# Designing a minibinder for a MarR family regulator

The target is a DNA-binding MarR family transcriptional regulator from Actinomycetes.

Target sequence: MPDSPTLTPTQLSAYLAFTEVGALLRPTVEKQLRDVGGLSYVQFQLLARLGDTADGRQRMTDLADGVVYSRSGLTYQAQLLEQRGLVTRSPSPDDERSTVVAITAAGRSVLAAVFPGHIGTVHDLLFAPISDDDARDLARILGRISEQLRTNPPRSAARRSSK

Starting binder sequence: SEEEEEFRERLEEFKEGYEELKEIVEELKKRISSPPLESAIKMLEILEKAIEKLDGEPADRANREALRFYGIALKINLDVIRELLKEVKENE

Computed backbone of the complex, before any changes:
């Protein structure tokens, strides 16, 4: 590899398309979540992960590992959700520096309200215009890239704290 | 394989939960109209199509991820709709 790598025409085209799709899709998805449930995207992810647990409870550290988001940022989002009565927070009995977050009935109701529209929005904007084979390729390609980004290049400087 | 067995078991649990949700929603439709019920009706249509696309399929990554995602939606709607049914019965 040369000291100053370039993007091939195909790579540049894919990069520009990726950024444009992100810029167009994400705000629309976030608007539906906000308008229907008063949720940011990360708040939706937090509630959904709690809904995936047997008792609706999970430690903050486990939530942070599952959601692509800093631990301090996720703590703040959990506080906002608690202020709305959508979750509760309590100290972990085994580690008082750790917090357990639990979804409430109100949280489940908000999550249930946003789900159909969220799925419909993603379908209509992203997947209706492409084939099933294209969707499979997209999942494979983006899955490979996300795996790489999660595990290999960023050895986080977060030994001191989350950013 | 172990993944195939686990996927099959989770898919059967999902189908059973779907049938329960459908049954309760059909009962509630006879008695009330409310936003949580309307959301659950839409969700049932989505989940039915999800079952059609997953049934008989292998436990590859895409199918496992889809079952997990739709499983969350099912569990949440069951919790909400079960509570709604309790409220309706308490007010009879």
């Amino acid at each position: 590899m040369p000291d100053s790598p370039t993007l091939t025409p195909t790579q540049l085209s894919a990069y520009l398309a990726f950024t444009e799709v992100g810029a167009l899709l994400r705000p629309t998805v976030e608007k539906q979540l906000r308008d229907v449930g008063g949720l940011s995207y990360v708040q939706f992810q937090l509630l959904a992960r709690l809904g995936d647990t047997a008792d609706g409870r999970q430690r903050m550290t486990d939530l942070a590992d599952g959601v692509v988001y800093s631990r301090s940022g996720l703590t703040y989002q959990a506080q906002l959700l608690e202020q709305r009565g959508l979750v509760t927070r309590s100290p972990s009995p085994d580690d008082e520096r750790s917090t357990v977050v639990a979804i409430t009935a109100a949280g489940r109701s908000v999550l249930a309200a946003v789900f159909p529209g969220h799925i419909g929005t993603v379908h209509d904007l992203l997947f209706a215009p492409i084939s099933d084979d294209d969707a499979r390729d997209l999942a494979r390609i983006l899955g490979r890239i996300s795996e790489q980004l999660r595990t290999n290049p960023p050895r986080s400087a977060a030994r001191r704290s989350s950013k | 394989s172990e993944e195939e067995e686990e996927f099959r078991e989770r898919l059967e649990e999902f189908k059973e939960g779907y049938e329960e949700l459908k049954e309760i929603v059909e009962e509630l439709k006879k008695r009330i109209s409310s936003p949580p019920l309307e959301s659950a009706i839409k969700m049932l249509e989505i989940l039915e199509k999800a079952i059609e696309k997953l049934d008989g399929e292998p436990a590859d990554r895409a199918n496992r991820e889809a079952l997990r995602f739709y499983g969350i939606a099912l569990k949440i709607n069951l919790d909400v709709i079960r509570e709604l049914l309790k409220e309706v019965k308490e007010n009879e």

All structures and binding effects described here are computational predictions, with no experimental measurements behind them.

## Mutant 1

What happens when the binder has tyrosine in place of Phe69, glutamate in place of Tyr70 and alanine in place of Val80?

Result: Predicted affinity is much lower, so the starting sequence remains the working design. These binder residues lie on helix 3, where Phe69 meets target Phe115 and Ile119, Tyr70 grazes Ile119, and Val80 rests against target Arg108. The mutant cannot be placed reliably on the target, leaving the cause unclear.

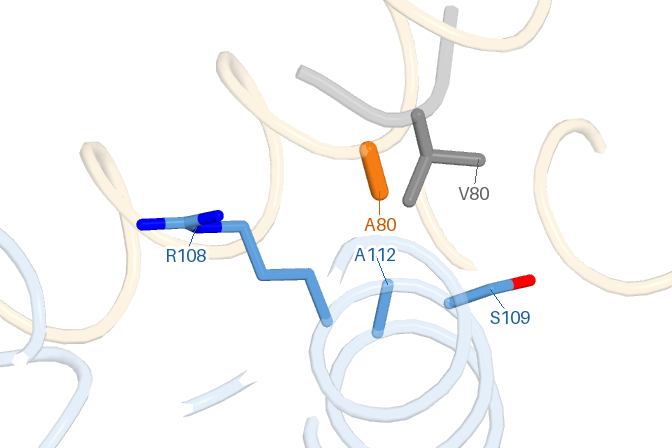
Alanine in place of Val80 near target Arg108, Ser109 and Ala112, with the old side chain gray, the new one orange and target residues blue. The close-ups each come from a single predicted structure, whose polar contacts are dashed; a bond that most other predictions lack is treated as absent in the text.

## Mutant 2

How does the binder fare with asparagine in place of Lys42 and methionine in place of Tyr70?

Result: Predicted binding is reduced, and both are discarded. On helix 2, Asn42 still touches target Pro116, while Met70 meets target Ile119 more fully than tyrosine does. These contacts do not explain the loss.

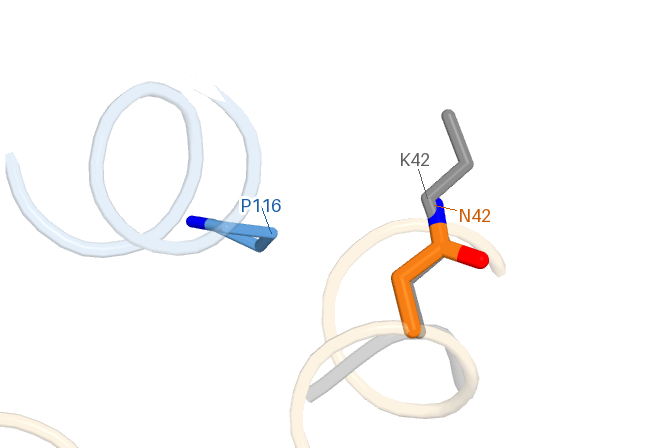
Asparagine in place of Lys42, beside target Pro116.

## Mutant 3

What follows from tyrosine in place of Ile76, tryptophan in place of Asn77 and tyrosine in place of Val80?

Result: The predicted loss is large, and none is kept. Ile76 sits among target Gly51, Arg108, Leu111 and Ala112. Tyr76 reaches target Ile103 and Phe115 and hydrogen-bonds to the Gly51 backbone. Trp77 bonds to the backbone of target Ala112, and Tyr80 shifts from Arg108 to Ala112. Binder Ile72, however, leaves target Asp52. Three large rings may distort the fit despite their new contacts.

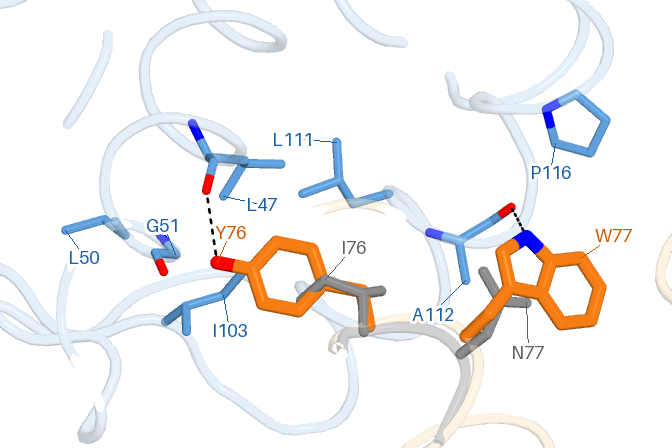
Tyrosine in place of Ile76 and tryptophan in place of Asn77, near target Gly51, Ile103, Leu111, Ala112 and Pro116.

## Mutant 4

What about asparagine in place of Arg61, lysine in place of Ile72 and leucine in place of Ala73?

Result: Predicted binding is essentially unchanged, as is the working design. Asn61 gives up a glancing contact with target Gly143. Lys72 stays against target Asp52 but leaves Phe115, which Leu73 still touches. Binder Arg68 loses both its salt bridge to Asp52 and its closeness to the like-charged target Arg49, effects that may offset each other.

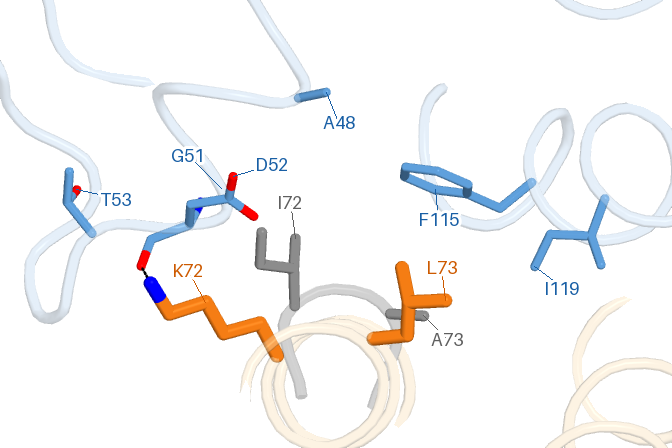
Lysine in place of Ile72 and leucine in place of Ala73, near target Asp52 and Phe115.

## Mutant 5

What is the effect of arginine in place of Lys75 and valine in place of Ile76?

Result: Predicted affinity is higher, and this becomes the working design. Lys75 hydrogen-bonds to the backbone of target Thr53, whereas Arg75 bonds to that of Gly51 and lies along Thr53 and Ala54. Val76 keeps target Leu111 and Ala112, trading Gly51 and Arg108 for Phe115. Binder Ser39 gains a hydrogen bond to the Ala112 backbone, and Val80 reaches target Ser109. The smaller valine may let the helices settle closer, though neither substitution is tested alone.

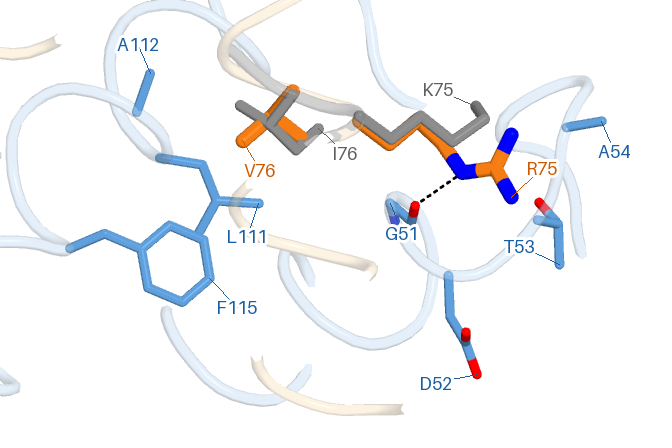
Arginine in place of Lys75 and valine in place of Ile76, near target Gly51, Thr53, Ala54, Leu111, Ala112 and Phe115.

## Mutant 6

What comes of isoleucine in place of Met43, methionine in place of Ile72 and phenylalanine in place of Val76?

Result: This mutant is expected to be a far weaker binder and is dropped. Ile43 keeps target Pro116 but loses Ile119, while Met72 has the same neighbours as isoleucine. Phe76 adds target Gly51 and Arg108, yet the Ser39 hydrogen bond disappears and binder Arg75 slips off target Thr53. As in mutant 3, a ring at position 76 may be too bulky.

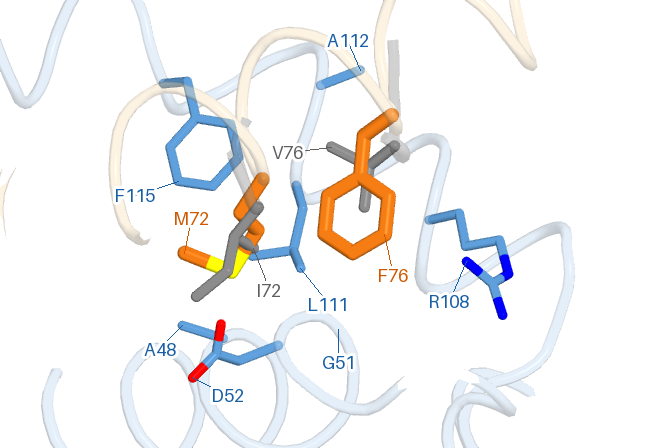
Phenylalanine in place of Val76 and methionine in place of Ile72, near target Gly51, Asp52, Arg108, Leu111 and Phe115.

## Mutant 7

How do lysine in place of Arg10 and leucine in place of Asn77 affect the binder?

Result: There is a predicted loss, so neither stays. Position 10, on helix 1, makes no lasting target contact. Leu77 presses on target Ala112, which asparagine only brushes, but Ser39 loses its bond there, and Ile72 and Arg75 leave target Ala48 and Thr53, respectively. Extra bulk at 77 may displace its neighbours.

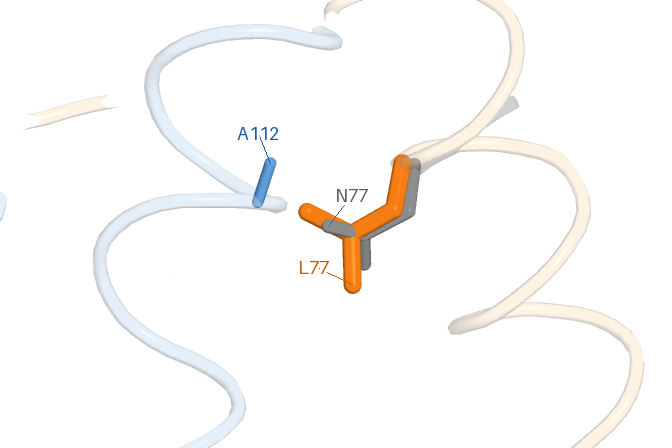
Leucine in place of Asn77, beside target Ala112.

## Mutant 8

What if the binder has asparagine in place of Met43 and tyrosine in place of Phe69?

Result: Predicted affinity holds about level, and the working design stands. Both positions lose target Ile119, though Asn43 keeps Pro116 and Tyr69 keeps Phe115. Asn43 hydrogen-bonds to the target Ala112 backbone as Ser39 lets go, and binder Tyr70 reaches Phe115 as Ile72 leaves it. These exchanges may roughly balance.

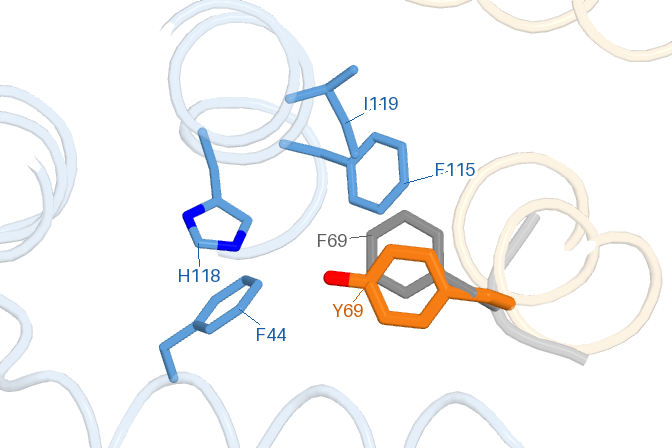
Tyrosine in place of Phe69, near target Phe44, Phe115, His118 and Ile119.

## Mutant 9

What changes with asparagine in place of Ser39 and valine in place of Arg68?

Result: No clear gain or loss is predicted, and neither is adopted. Asn39, on helix 2, touches target Ala113 instead of bonding to Ala112. Val68 gives up the salt bridge to target Asp52 but removes a positive charge near target Arg49, again suggesting that attraction and repulsion here largely cancel.

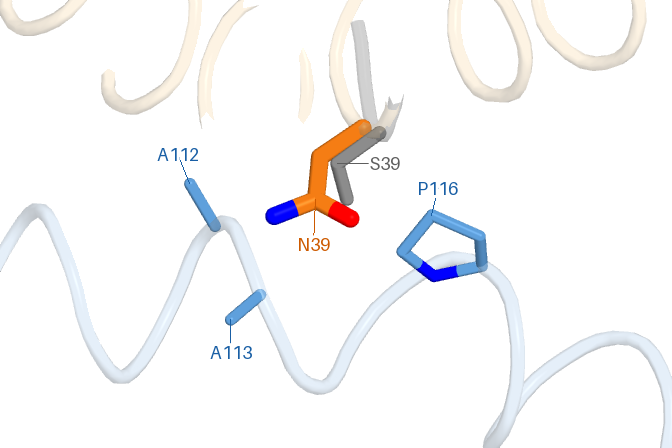
Asparagine in place of Ser39, near target Ala112, Ala113 and Pro116.

## Mutant 10

Where do valine in place of Arg61, tyrosine in place of Phe69 and lysine in place of Arg75 lead?

Result: Predicted affinity is lower, and all are set aside. Val61 loses arginine's hydrogen bond to the target Gly143 backbone, and Lys75 loses the one to Gly51, only skimming that region. The Ser39 bond also goes, while Tyr69 retains target Phe115 and Ile119. The missing bonds may matter together.

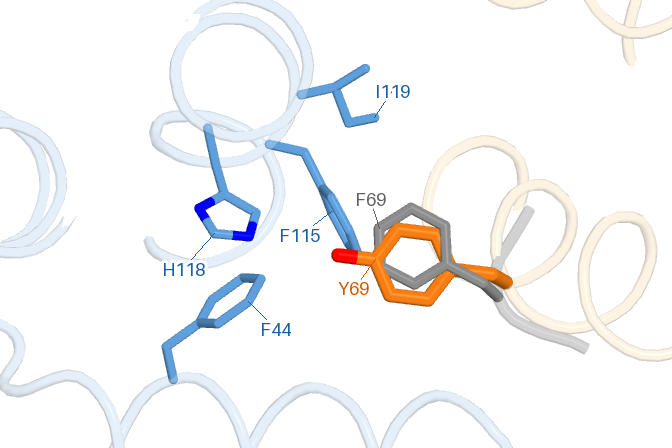
Tyrosine in place of Phe69, among target Phe44, Phe115, His118 and Ile119.

## Mutant 11

What do isoleucine in place of Glu3, proline in place of Ala73 and alanine in place of Glu90 do?

Result: Predicted binding is improved, making this the new working design. Positions 3 and 90, near the binder's ends, have no lasting target contacts. Pro73 touches target Phe115 just as alanine does, while Ser39 and Arg61 lose their hydrogen bonds. The contacts do not account for the gain. Proline usually strains a helix, and it cannot be credited separately from the removal of two negative charges.

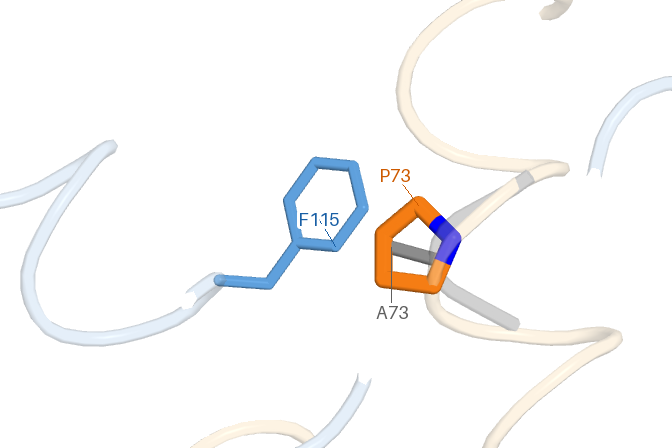
Proline in place of Ala73, beside target Phe115.

## Mutant 12

How does the design respond to glutamate in place of Lys53, lysine in place of Arg75 and glutamate in place of Lys89?

Result: Predicted binding is about the same, so nothing carries forward. Binder positions 53 and 89 stay clear of the target. Lys75 trades arginine's bond to target Gly51 for bonds to the Thr53 and Ala54 backbone. Either side chain can apparently donate hydrogen bonds here, although lysine fails to in mutant 10.

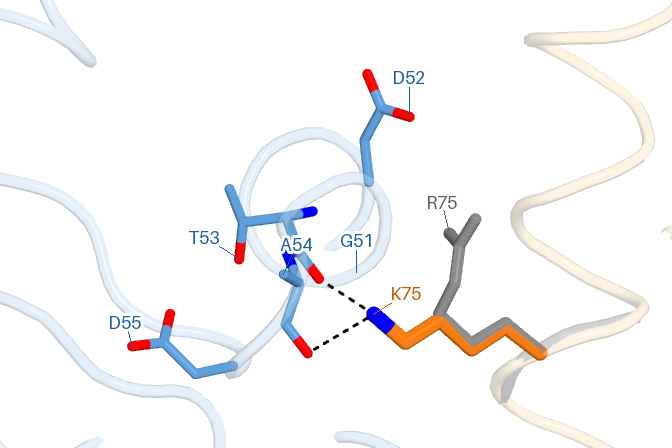
Lysine in place of Arg75, near target Gly51, Thr53 and Ala54.

## Mutant 13

What happens with lysine in place of Arg10, lysine in place of Arg61 and alanine in place of Asp79?

Result: Predicted affinity hardly moves, and the working design is retained. Neither lysine holds a target contact. Ala79 loses aspartate's salt bridge to target Arg108, but binder Arg75 forms one with target Asp52, perhaps compensating.

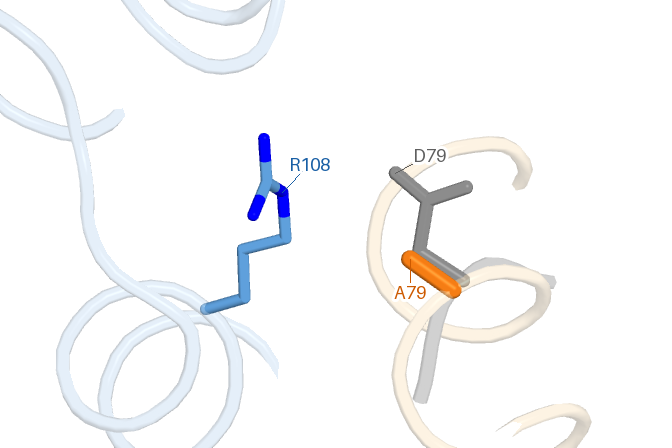
Alanine in place of Asp79, beside target Arg108.

## Mutant 14

What about leucine in place of Ser39, tyrosine in place of Phe69 and tryptophan in place of Ile72?

Result: Predicted binding is sharply reduced, and the mutant is discarded. No dependable bound arrangement emerges. Ser39 makes only light contacts, whereas Ile72 nestles among target Ala48, Gly51, Asp52 and Phe115. Since Tyr69 is tolerated in mutant 8, crowding by tryptophan or leucine is a plausible cause.

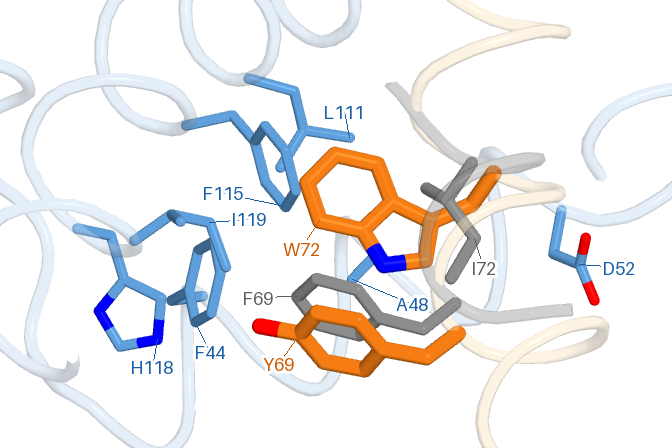
Tryptophan in place of Ile72 and tyrosine in place of Phe69, near target Ala48, Asp52, Phe115 and Ile119.

## Mutant 15

What follows from threonine in place of Met43, tyrosine in place of Ile72 and glutamate in place of Asp79?

Result: A large loss is predicted, and none is kept. Thr43 exchanges target Pro116 and Ile119 for Phe115. Tyr72 loses target Ala48 and Phe115, and Glu79 touches target Arg108 without a salt bridge. Alanine's tolerance at 79 points toward the disturbed hydrophobic contacts, without proving them responsible.

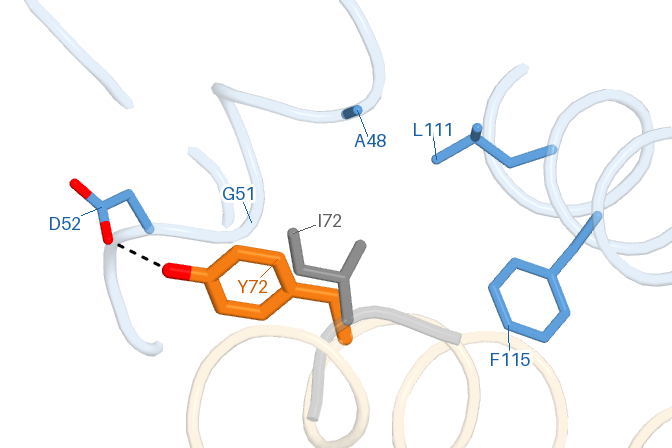
Tyrosine in place of Ile72, near target Ala48, Gly51, Asp52 and Phe115.

## Mutant 16

What is the effect of lysine in place of Arg61, alanine in place of Asp79 and glutamate in place of Lys86?

Result: Predicted binding is effectively unchanged, and the working design stays. Lys61 and Glu86 make no sustained target contact. As in mutant 13, the salt bridge to target Arg108 goes and binder Arg75 pairs with target Asp52, suggesting that Asp79 is dispensable.

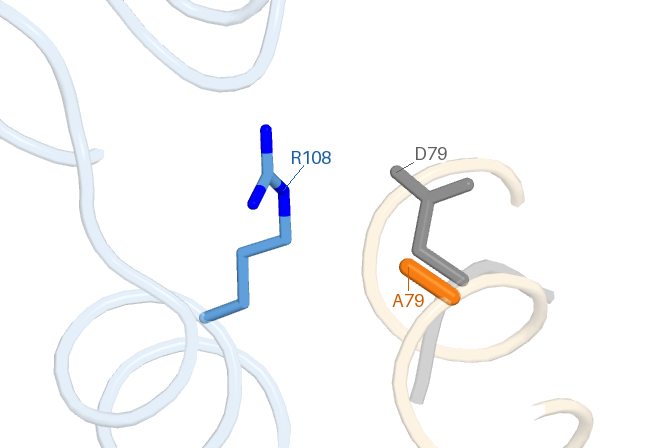
Alanine in place of Asp79, next to target Arg108.

## Mutant 17

How does the binder fare with glutamate in place of Ile46 and leucine in place of Arg75?

Result: It is expected to be a much weaker binder, with no trustworthy placement on the target, and is dropped. Glutamate brings a charge where Ile46, on helix 2, covers nonpolar target Pro116 and Ile119. Leucine's side chain cannot replace arginine's hydrogen bond to target Gly51. Either could explain the loss.

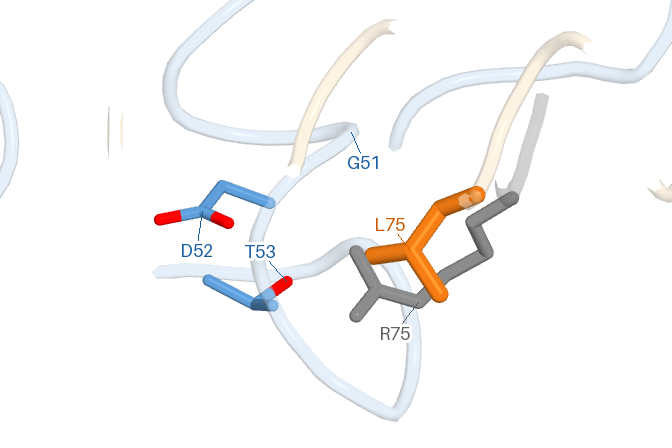
Leucine in place of Arg75, near target Gly51, Asp52 and Thr53.

## What this target wants from a binder

The best design overall is mutant 11, with higher predicted affinity than the start and a confidently modelled interface. It carries Ile3, Pro73, Arg75, Val76 and Ala90.

Final binder sequence: SEIEEEFRERLEEFKEGYEELKEIVEELKKRISSPPLESAIKMLEILEKAIEKLDGEPADRANREALRFYGIPLRVNLDVIRELLKEVKANE

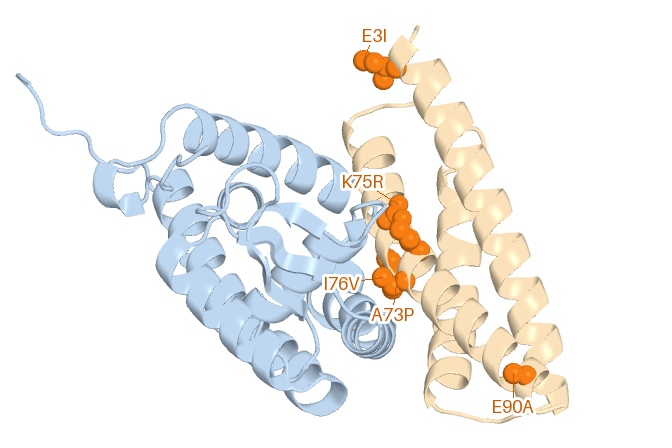
The final complex, with the target pale blue, the binder pale orange and side chains that differ from the start as orange spheres.

The predictions favor nonpolar cover for target Phe115, Pro116 and Ile119, supplied by binder Met43, Ile46, Phe69, Ile72 and Pro73, with Lys42 alongside. They favor compact valines at 76 and 80 against target Arg108, with Val76 also meeting Ala112, and a long hydrogen-bond donor at 75 facing the target backbone around Gly51. The salt bridges from binder Arg68 and Asp79 appear replaceable.

The predictions argue against aromatic rings at 72 or 76, extra bulk at 77, and pairing a charge at 46 with a nonpolar residue at 75. Because every mutant combines substitutions, these preferences remain inferences.